# Substitutions in an antibody Fv against an acyl carrier protein

Target, an acyl carrier protein from Streptomycetaceae: MHVPPKEKLIEELREFYASELEYPVDVVTADSEFEAELGVDSLHQITLLGWALERYGFSDVIDGLRAPEYATVTAVADLVLSLAEDR

Starting Fv: VH: QVQLVQSGAEVKKPGSSVKVSCKASGYTFSSHRMHWVRQAPGQGLEWIGWIYLRFGEIEYNEKFKGKATITADESTNTAYMELSSLRSEDTAVYYCARMSIKSDNSYWGQGTLVTVSS VL: DIQMTQSPSTLSASVGDRVTITCRSSQSNSLLTLNAIGEWYQQKPGKAPKLLIYKASSLGSGVPARFSGSGSGTEFTLTISSLQPDDFATYYCFQRYYRGATFGQGTKVEVK

Computed backbone of the complex, before any changes:
């Protein structure tokens, strides 16, 4: 199970979130705030975080995570990289 | 105004194939997923899959992989769903639908009855 | 594969009754929140389904206020506070998941 380097991971996650939210990819930048800028409430963010982690093989590790801590693509990418390092 | 218009009813023999069309109007066709859903007589709704042209993405329900083929022609704003190796249990109404995660509306075609007579 | 189980499968009711339909997902992901993404559809014979509830609790366009949705974890519900003649129909829950989606098997609400 391979997680790409951060720049490519961010690109992949931007496309993932744009696809799931049905936005153009240029609307979803690395630092776009999911709630304030993209209109994704905190509960919807939790669901999308779970799917993003499932994409990279972490579907069964995520007890206790809070969506507000991971409110941008960059924040989700940093989480994914951290989880990959602990394996 | 968003509108989905499907092709007419089909009667097919077992072992043949069928291709159902769904012409979309009233929105940018490539900017939304187009879903396919079927309903056998007296039965519930079954999700078949979706196509999303903006990202070049197609997803299938595992049950329909190898059975259904979803395509689209952006120049005519038309989605297609083809079923191969038809059997009597494929007799159903087939719907196309735009089902948006953020929208207070969904838009459905009128349905296409496919009858597979043995 | 992820399954959605609706209960009850059939419900007999009278005009004015409070009706509750429940869906449970077989998905066990701890981050699943059906109260965020659950949908409800109404279908009448010979017609395409109509969106009633999206994002678990938001009313679809033109849907009367007697319809409400709620949920927690892997379960969500549809409630009709006072059943009207127009509400005798079949109801389906719908869950989106990673790389897919699924409907519940349906609940037929019929005249008692």
């Amino acid at each position: 199970m391979h997680v790409p380097p951060k720049e490519k991971l961010i690109e992949e996650l931007r496309e993932f979130y744009a696809s799931e939210l049905e936005y153009p990819v240029d609307v979803v930048t690395a630092d776009s705030e999911f709630e304030a800028e993209l209109g994704v409430d905190s509960l919807h963010q939790i669901t999308l975080l779970g799917w993003a982690l499932e994409r990279y093989g972490f579907s069964d590790v995520i007890d206790g995570l809070r969506a507000p801590e991971y409110a941008t693509v960059t924040a989700v990418a940093d989480l994914v990289l951290s989880l990959a390092e602990d394996r | 105004q968003v509108q989905l218009v499907q092709s007419g009813a089909e009667v097919k023999k077992p072992g043949s194939s069928v291709k159902v069309s769904c012409k979309a109007s009233g929105y940018t066709f490539s900017s939304h997923r187009m879903h396919w859903v079927r309903q056998a007589p007296g039965q519930g709704l079954e999700w078949i899959g979706w196509i999303y042209l903006r990202f070049g993405e197609i997803e299938y329900n595992e049950k329909f992989k190898g059975k259904a083929t979803i395509t689209a022609d952006e120049s005519t704003n038309t989605a297609y769903m083809e079923l191969s190796s038809l059997r009597s249990e494929d007799t159903a109404v087939y719907y196309c639908a735009r089902m948006s995660i953020k929208s207070d509306n969904s838009y459905w075609g009128q349905g296409t009855l496919v009858t597979v007579s043995s | 594969d992820i399954q959605m189980t609706q209960s009850p499968s059939t419900l007999s009711a009278s005009v004015g009754d409070r009706v509750t339909i429940t869906c449970r997902s077989s998905q066990s992901n701890s981050l699943l929140t059906l109260n965020a993404i659950g949908e409800w559809y109404q279908q009448k014979p010979g017609k395409a389904p109509k969106l009633l509830i999206y994002k678990a609790s938001s009313l679809g366009s033109g849907v009367p206020a007697r319809f409400s949705g709620s949920g927690s974890g892997t379960e969500f519900t549809l409630t009709i506070s006072s059943l009207q003649p127009d509400d005798f129909a079949t109801y389906y829950c719908f869950q989106r998941y990673y790389r897919g989606a699924t409907f519940g098997q349906g609940t037929k609400v019929e005249v008692k």

The site covered the target's stretch from Glu15 to Val25 and a helical face including Leu43, His44, Thr47 and Trp51. The heavy chain mainly met the former, the light chain the latter. Numbering runs sequentially along each chain.

Every structure here was computed, and every binding verdict came from prediction rather than measurement. Each mutant was compared with the parent sequence, the best design up to then.

## Mutant 1

Introducing light-chain p.Asn35Pro and p.Ala36Leu left predicted affinity about the same. Pro35 packed against the target's Leu43 and Ile46 and made a backbone hydrogen bond to Thr47, while Leu36 mostly lost alanine's contact with Leu43. Gain and loss may have cancelled, and the parent stayed.

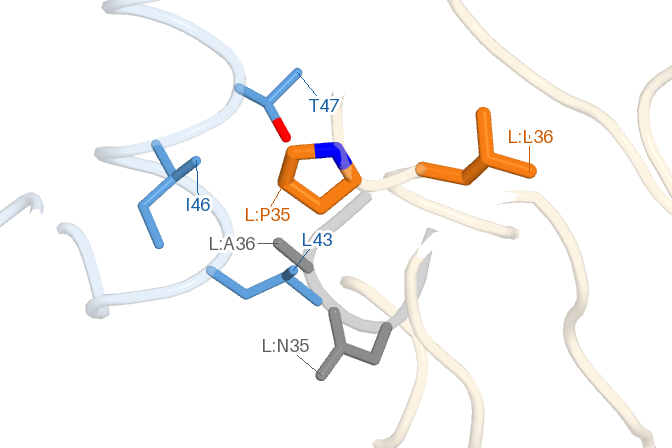
Light-chain p.Asn35Pro and p.Ala36Leu by target Leu43, Ile46 and Thr47, with old side chains overlaid in gray, new ones orange and target residues blue. Throughout, dashed lines are the polar contacts of just the one model drawn; the description keeps to bonds found in a majority of the models.

## Mutant 2

For predicted binding, heavy-chain p.Arg33Lys with p.Glu57Asn was detrimental. Lys33 kept the salt bridge to the target's Glu20 and contacted Glu22, but both positions lost their hydrogen bonds to Ser19. Lysine cannot reproduce arginine's spread of donors, and asparagine is shorter than glutamate, so either could have contributed.

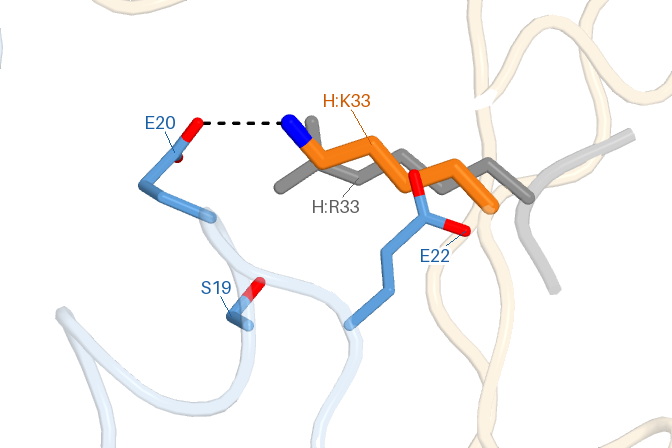
Heavy-chain p.Arg33Lys near target Ser19, Glu20 and Glu22.

## Mutant 3

Heavy-chain p.Arg33Gly with light-chain p.Tyr97Phe and p.Tyr98Arg proved strongly unfavorable in the prediction. No reliable pose emerged. Arg33's polar network was removed along with Tyr98's ring, which had lain against the target's Phe16, Trp51, Glu54 and Arg55. Tyr97 had only grazed Trp51, making it a less likely cause.

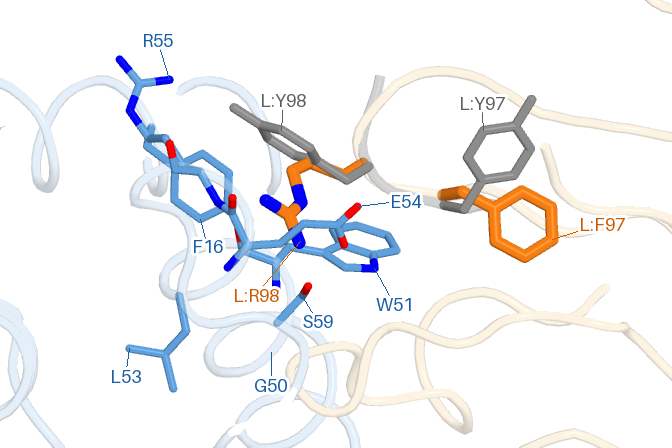
Light-chain p.Tyr97Phe and p.Tyr98Arg on the parent's pose, with target Phe16, Trp51, Glu54 and Arg55.

## Mutant 4

Predicted affinity after heavy-chain p.Tyr52Phe and light-chain p.Arg96Gly was greatly reduced. The complex could not be modelled with confidence. Tyr52, beside the target's Ser19 and Glu22, lost only a hydroxyl, whereas Arg96 lost the whole side chain that had rested on Trp51, plausibly the costlier change.

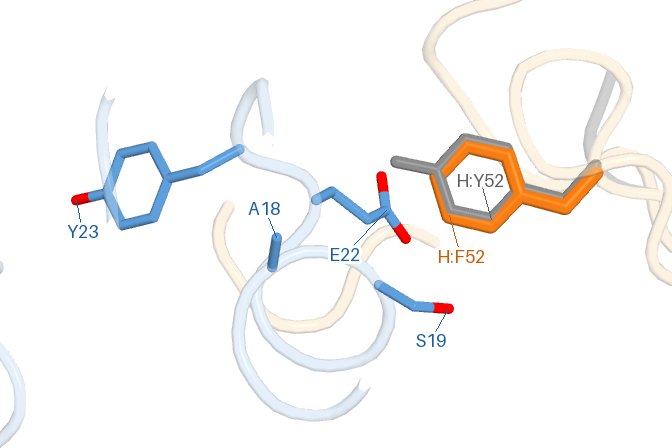
Heavy-chain p.Tyr52Phe on the parent's pose, near target Ser19 and Glu22.

## Mutant 5

Introducing heavy-chain p.Tyr52Gly and p.Met99Leu with light-chain p.Ser30Asn sharply lowered predicted affinity. The pose was uncertain. Glycine removed the ring covering the target's Ser19 and Glu22, a likely cost, though Ser30's hydrogen bond to Asp63 was also at stake. Met99 had made no steady contact.

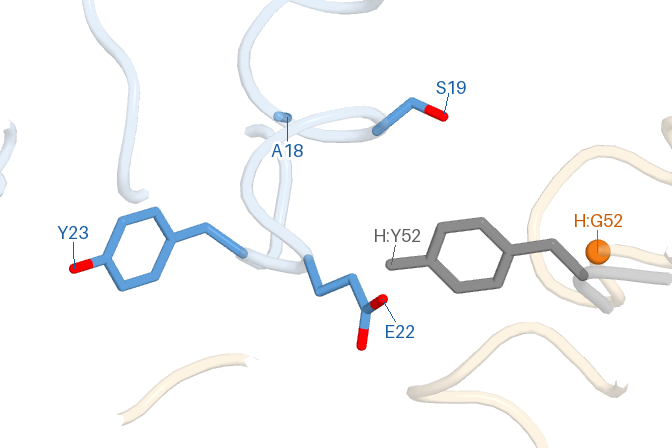
Heavy-chain p.Tyr52Gly on the parent's pose, near target Ser19 and Glu22.

## Mutant 6

For predicted binding, heavy-chain p.Ser100Thr and p.Lys102Ser with light-chain p.Asn29Lys were beneficial. Ser100 had only brushed the target's Glu22, but threonine, with its extra methyl, both packed and hydrogen-bonded there. Ser102 gave up lysine's contacts with Leu21 and Tyr23, and Lys29 made no lasting contact. Elsewhere, light-chain Lys55 gained a salt bridge to the target's Asp41. The new contacts may have outweighed the losses, and this became the parent sequence.

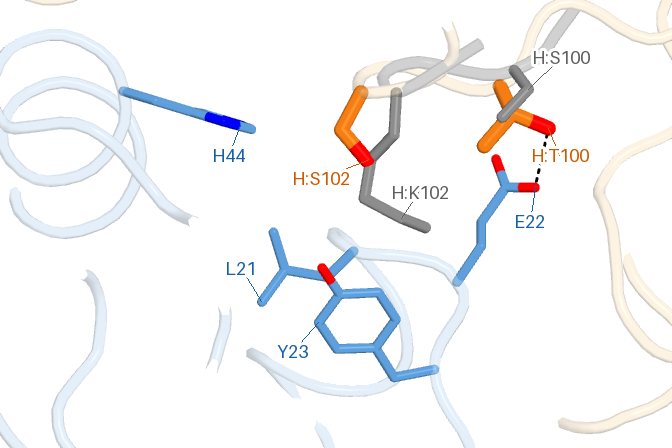
Heavy-chain p.Ser100Thr and p.Lys102Ser with target Leu21, Glu22, Tyr23 and His44.

## Mutant 7

Heavy-chain p.Phe55Leu with light-chain p.Tyr98Asn had an unfavorable predicted effect. Leu55 kept the target's Ala18 and Ser19 but traded Val25 for Glu15. Asn98 hydrogen-bonded to Glu54 and the Trp51 backbone, yet no longer reached Phe16 or Arg55. Heavy-chain Arg33 also lost a salt bridge to Glu22. The smaller side chains apparently could not replace the rings' broad packing.

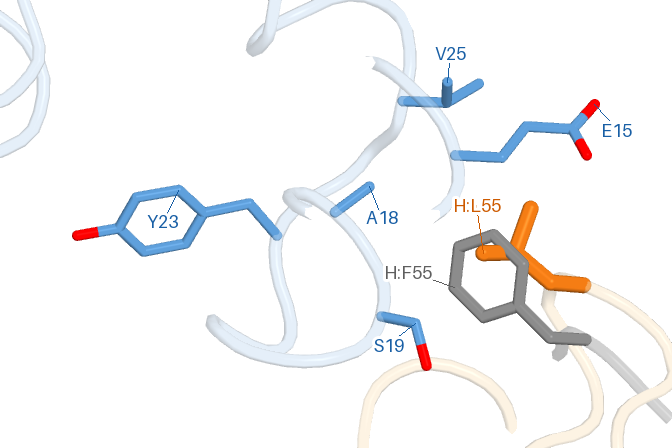
Heavy-chain p.Phe55Leu with target Glu15, Ala18, Ser19 and Val25.

## Mutant 8

Predicted affinity after heavy-chain p.Ser31Pro and light-chain p.Tyr98Trp fell steeply. Trp98 kept tyrosine's partners, and position 31 went from grazing the target's Glu22 to a backbone hydrogen bond with Ser19. However, the pose shifted: despite new contacts to Arg55, heavy-chain His32 and Arg33 lost hydrogen bonds to Glu22 and Ser19, respectively. Either proline's rigidity or tryptophan's bulk could have caused the move.

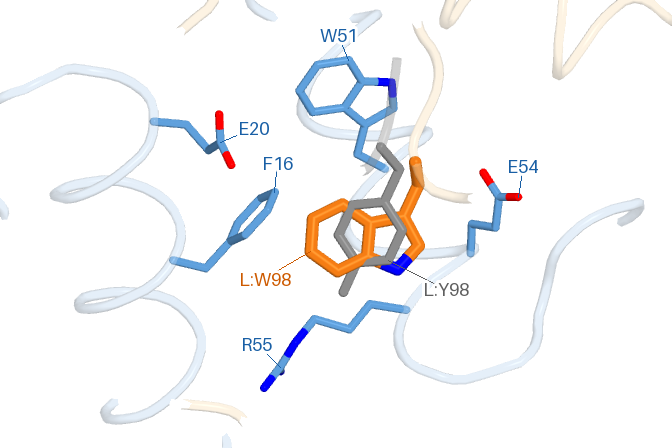
Light-chain p.Tyr98Trp with target Phe16, Trp51, Glu54 and Arg55.

## Mutant 9

Introducing heavy-chain p.Arg33His and light-chain p.Leu31Ile greatly lowered predicted affinity. There was no trustworthy pose. Histidine, shorter and mostly uncharged, seemed ill suited to bridging the target's Glu20 and Glu22, although the change to Leu31, which had touched Ile62, could also have mattered.

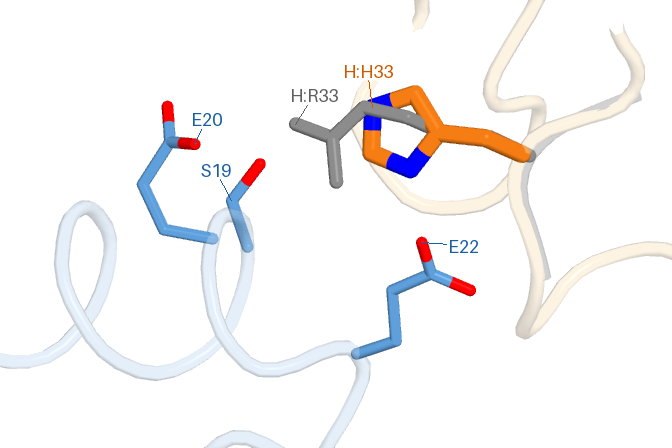
Heavy-chain p.Arg33His on the parent's pose, with target Ser19, Glu20 and Glu22.

## Mutant 10

For predicted binding, heavy-chain p.Arg33Pro and p.Arg54Lys with light-chain p.Tyr98Lys were highly detrimental. The model settled on no convincing pose. Proline could not supply Arg33's charge or donors, and Lys98 offered no ring to the target's Phe16 and Trp51. Arg54's contacts with Tyr23 and Pro24 were also at risk, so the blame could not be divided.

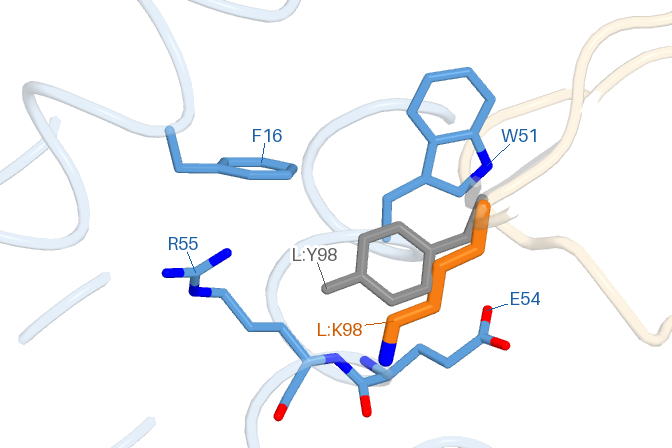
Light-chain p.Tyr98Lys on the parent's pose, with target Phe16, Trp51, Glu54 and Arg55.

## Mutant 11

Heavy-chain p.Tyr52Phe with light-chain p.Asn35Ser had a favorable predicted effect. Phe52 packed against the target's Ser19 and Glu22 as tyrosine had, and position 35 made no steady contact before or after, so contacts did not explain the gain. The hydroxyl appeared dispensable, pointing to p.Arg96Gly in mutant 4, albeit on a different parent. Both substitutions were carried forward.

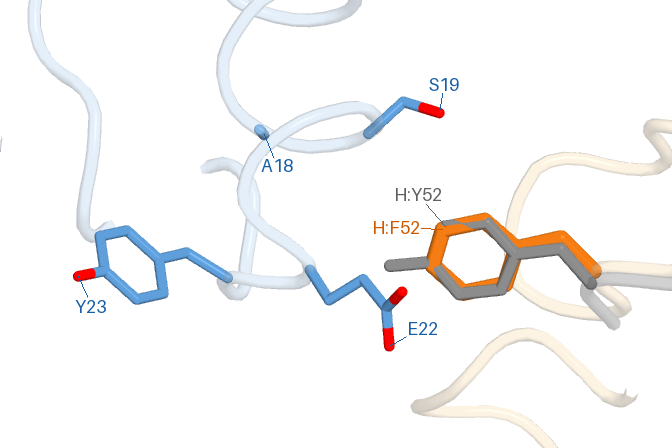
Heavy-chain p.Tyr52Phe near target Ala18, Ser19, Glu22 and Tyr23.

## Mutant 12

Predicted affinity after heavy-chain p.Ser103Asp and light-chain p.Ser58Asn improved. Neither position, in CDR-H3 and CDR-L2 respectively, touched the target consistently in either form. An effect on loop shape was possible, but the contacts offered no explanation. This became the parent sequence.

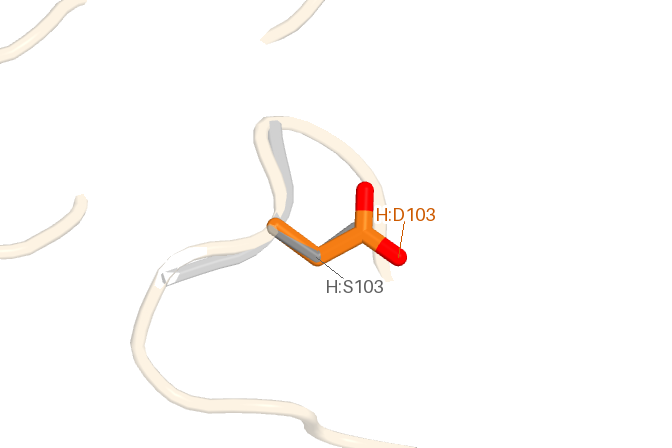
Heavy-chain p.Ser103Asp, with no target residue close enough to draw.

## Mutant 13

Introducing heavy-chain p.Ile101His and light-chain p.Arg96Lys lowered predicted affinity. His101 replaced nonpolar packing on the target's His44 with a hydrogen bond, and Lys96 still lay against Trp51. Meanwhile, heavy-chain Thr100 lost its hold on Glu22, and Arg33 its packing there, suggesting a disturbance of the neighboring network.

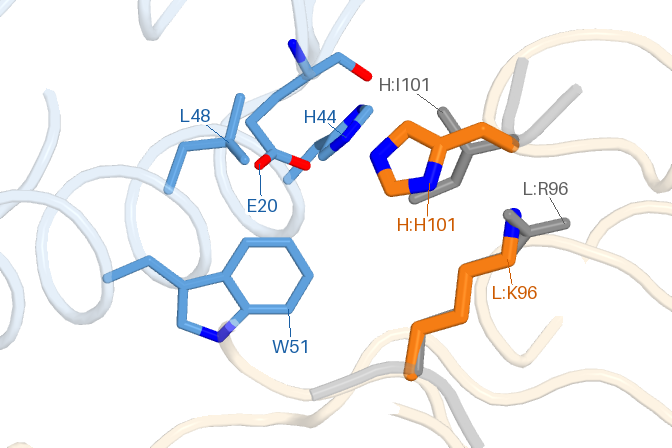
Heavy-chain p.Ile101His and light-chain p.Arg96Lys near target His44 and Trp51.

## Mutant 14

For predicted binding, heavy-chain p.Phe29Val with p.Asp104Pro was roughly neutral. Neither position engaged the target before or after, which may explain the tolerance. Heavy-chain His32 added packing on the target's Glu22 without clear benefit, and the parent stayed.

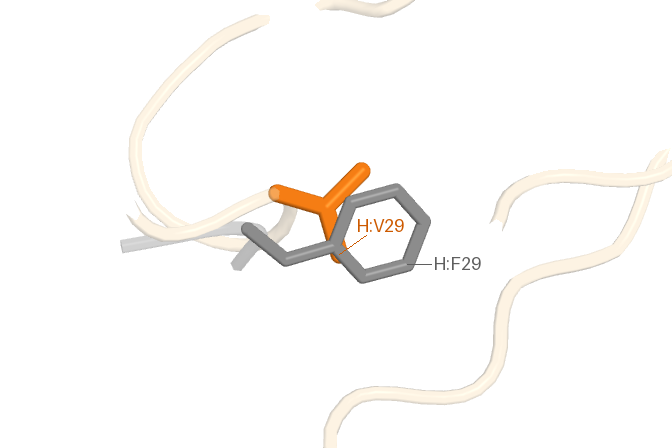
Heavy-chain p.Phe29Val, with no target residue close enough to draw.

## Mutant 15

Light-chain p.Thr33Ser with p.Gly100Arg had an essentially neutral predicted effect. Position 33 remained at the fringe, skimming the target's Glu54 and now Trp51, while position 100 stayed out of steady contact. Heavy-chain Ile101 gained packing on Trp51, but the parent was retained.

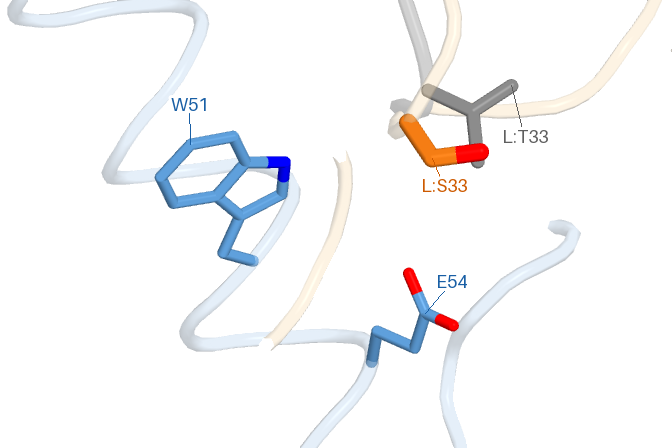
Light-chain p.Thr33Ser near target Trp51 and Glu54.

## Mutant 16

Predicted affinity after heavy-chain p.Glu57Asn and light-chain p.Ala36Ile was reduced. As in mutant 2, Asn57 lost the hydrogen bond to the target's Ser19. Ile36 left Leu43 and only grazed Thr47, and heavy-chain Arg33 lost its salt bridge to Glu22. The recurring Ser19 loss made position 57 a suspect, though it was never changed alone.

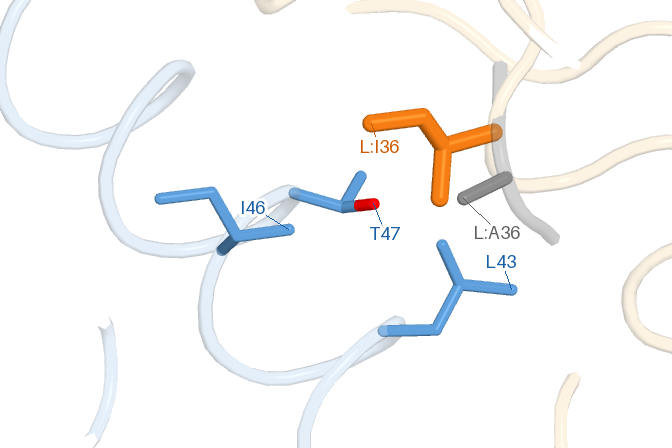
Light-chain p.Ala36Ile with target Leu43, Ile46 and Thr47.

## The best design and what the target favored

Mutant 12 was best overall, with a confidently modelled interface and far better predicted binding than the start. It carried heavy-chain p.Tyr52Phe, p.Ser100Thr, p.Lys102Ser and p.Ser103Asp, plus light-chain p.Asn29Lys, p.Asn35Ser and p.Ser58Asn.

Final Fv: VH: QVQLVQSGAEVKKPGSSVKVSCKASGYTFSSHRMHWVRQAPGQGLEWIGWIFLRFGEIEYNEKFKGKATITADESTNTAYMELSSLRSEDTAVYYCARMTISDDNSYWGQGTLVTVSS VL: DIQMTQSPSTLSASVGDRVTITCRSSQSKSLLTLSAIGEWYQQKPGKAPKLLIYKASNLGSGVPARFSGSGSGTEFTLTISSLQPDDFATYYCFQRYYRGATFGQGTKVEVK

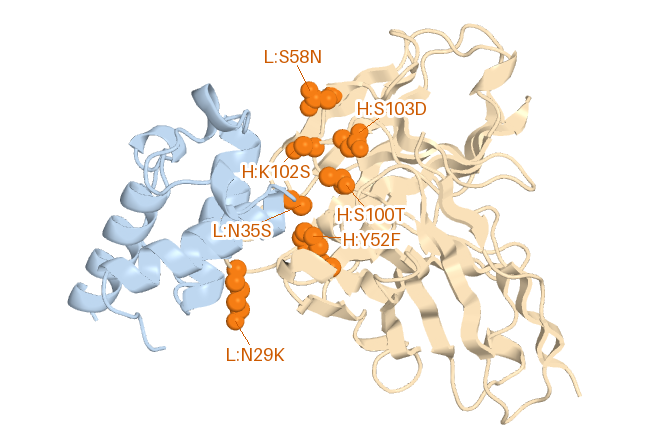
The final complex, with the target pale blue, the binder pale orange and substituted side chains as orange spheres.

Substitutions always came in groups, so lessons about single positions remained inferences. Around the target's Ser19, Glu20 and Glu22, the predictions favored a heavy-chain polar network: the long, cationic Arg33, supported by hydrogen bonds from His32, Glu57 and Thr100. Aromatic rings at heavy-chain 52 and 55 supplied packing alongside it, and Arg54 held the target's Tyr23 and Pro24.

On the helical face, they favored light-chain Tyr98 across Phe16 and Trp51, Arg96 against Trp51, Lys55 opposite Asp41 and a small Ala36 at Leu43, with nonpolar heavy-chain Ile101 and light-chain Ile37 on His44.

The predictions argued against replacing heavy-chain Arg33 or light-chain Tyr98, shortening heavy-chain Glu57, cutting packing side chains down to glycine, and trading broad packing for new hydrogen bonds.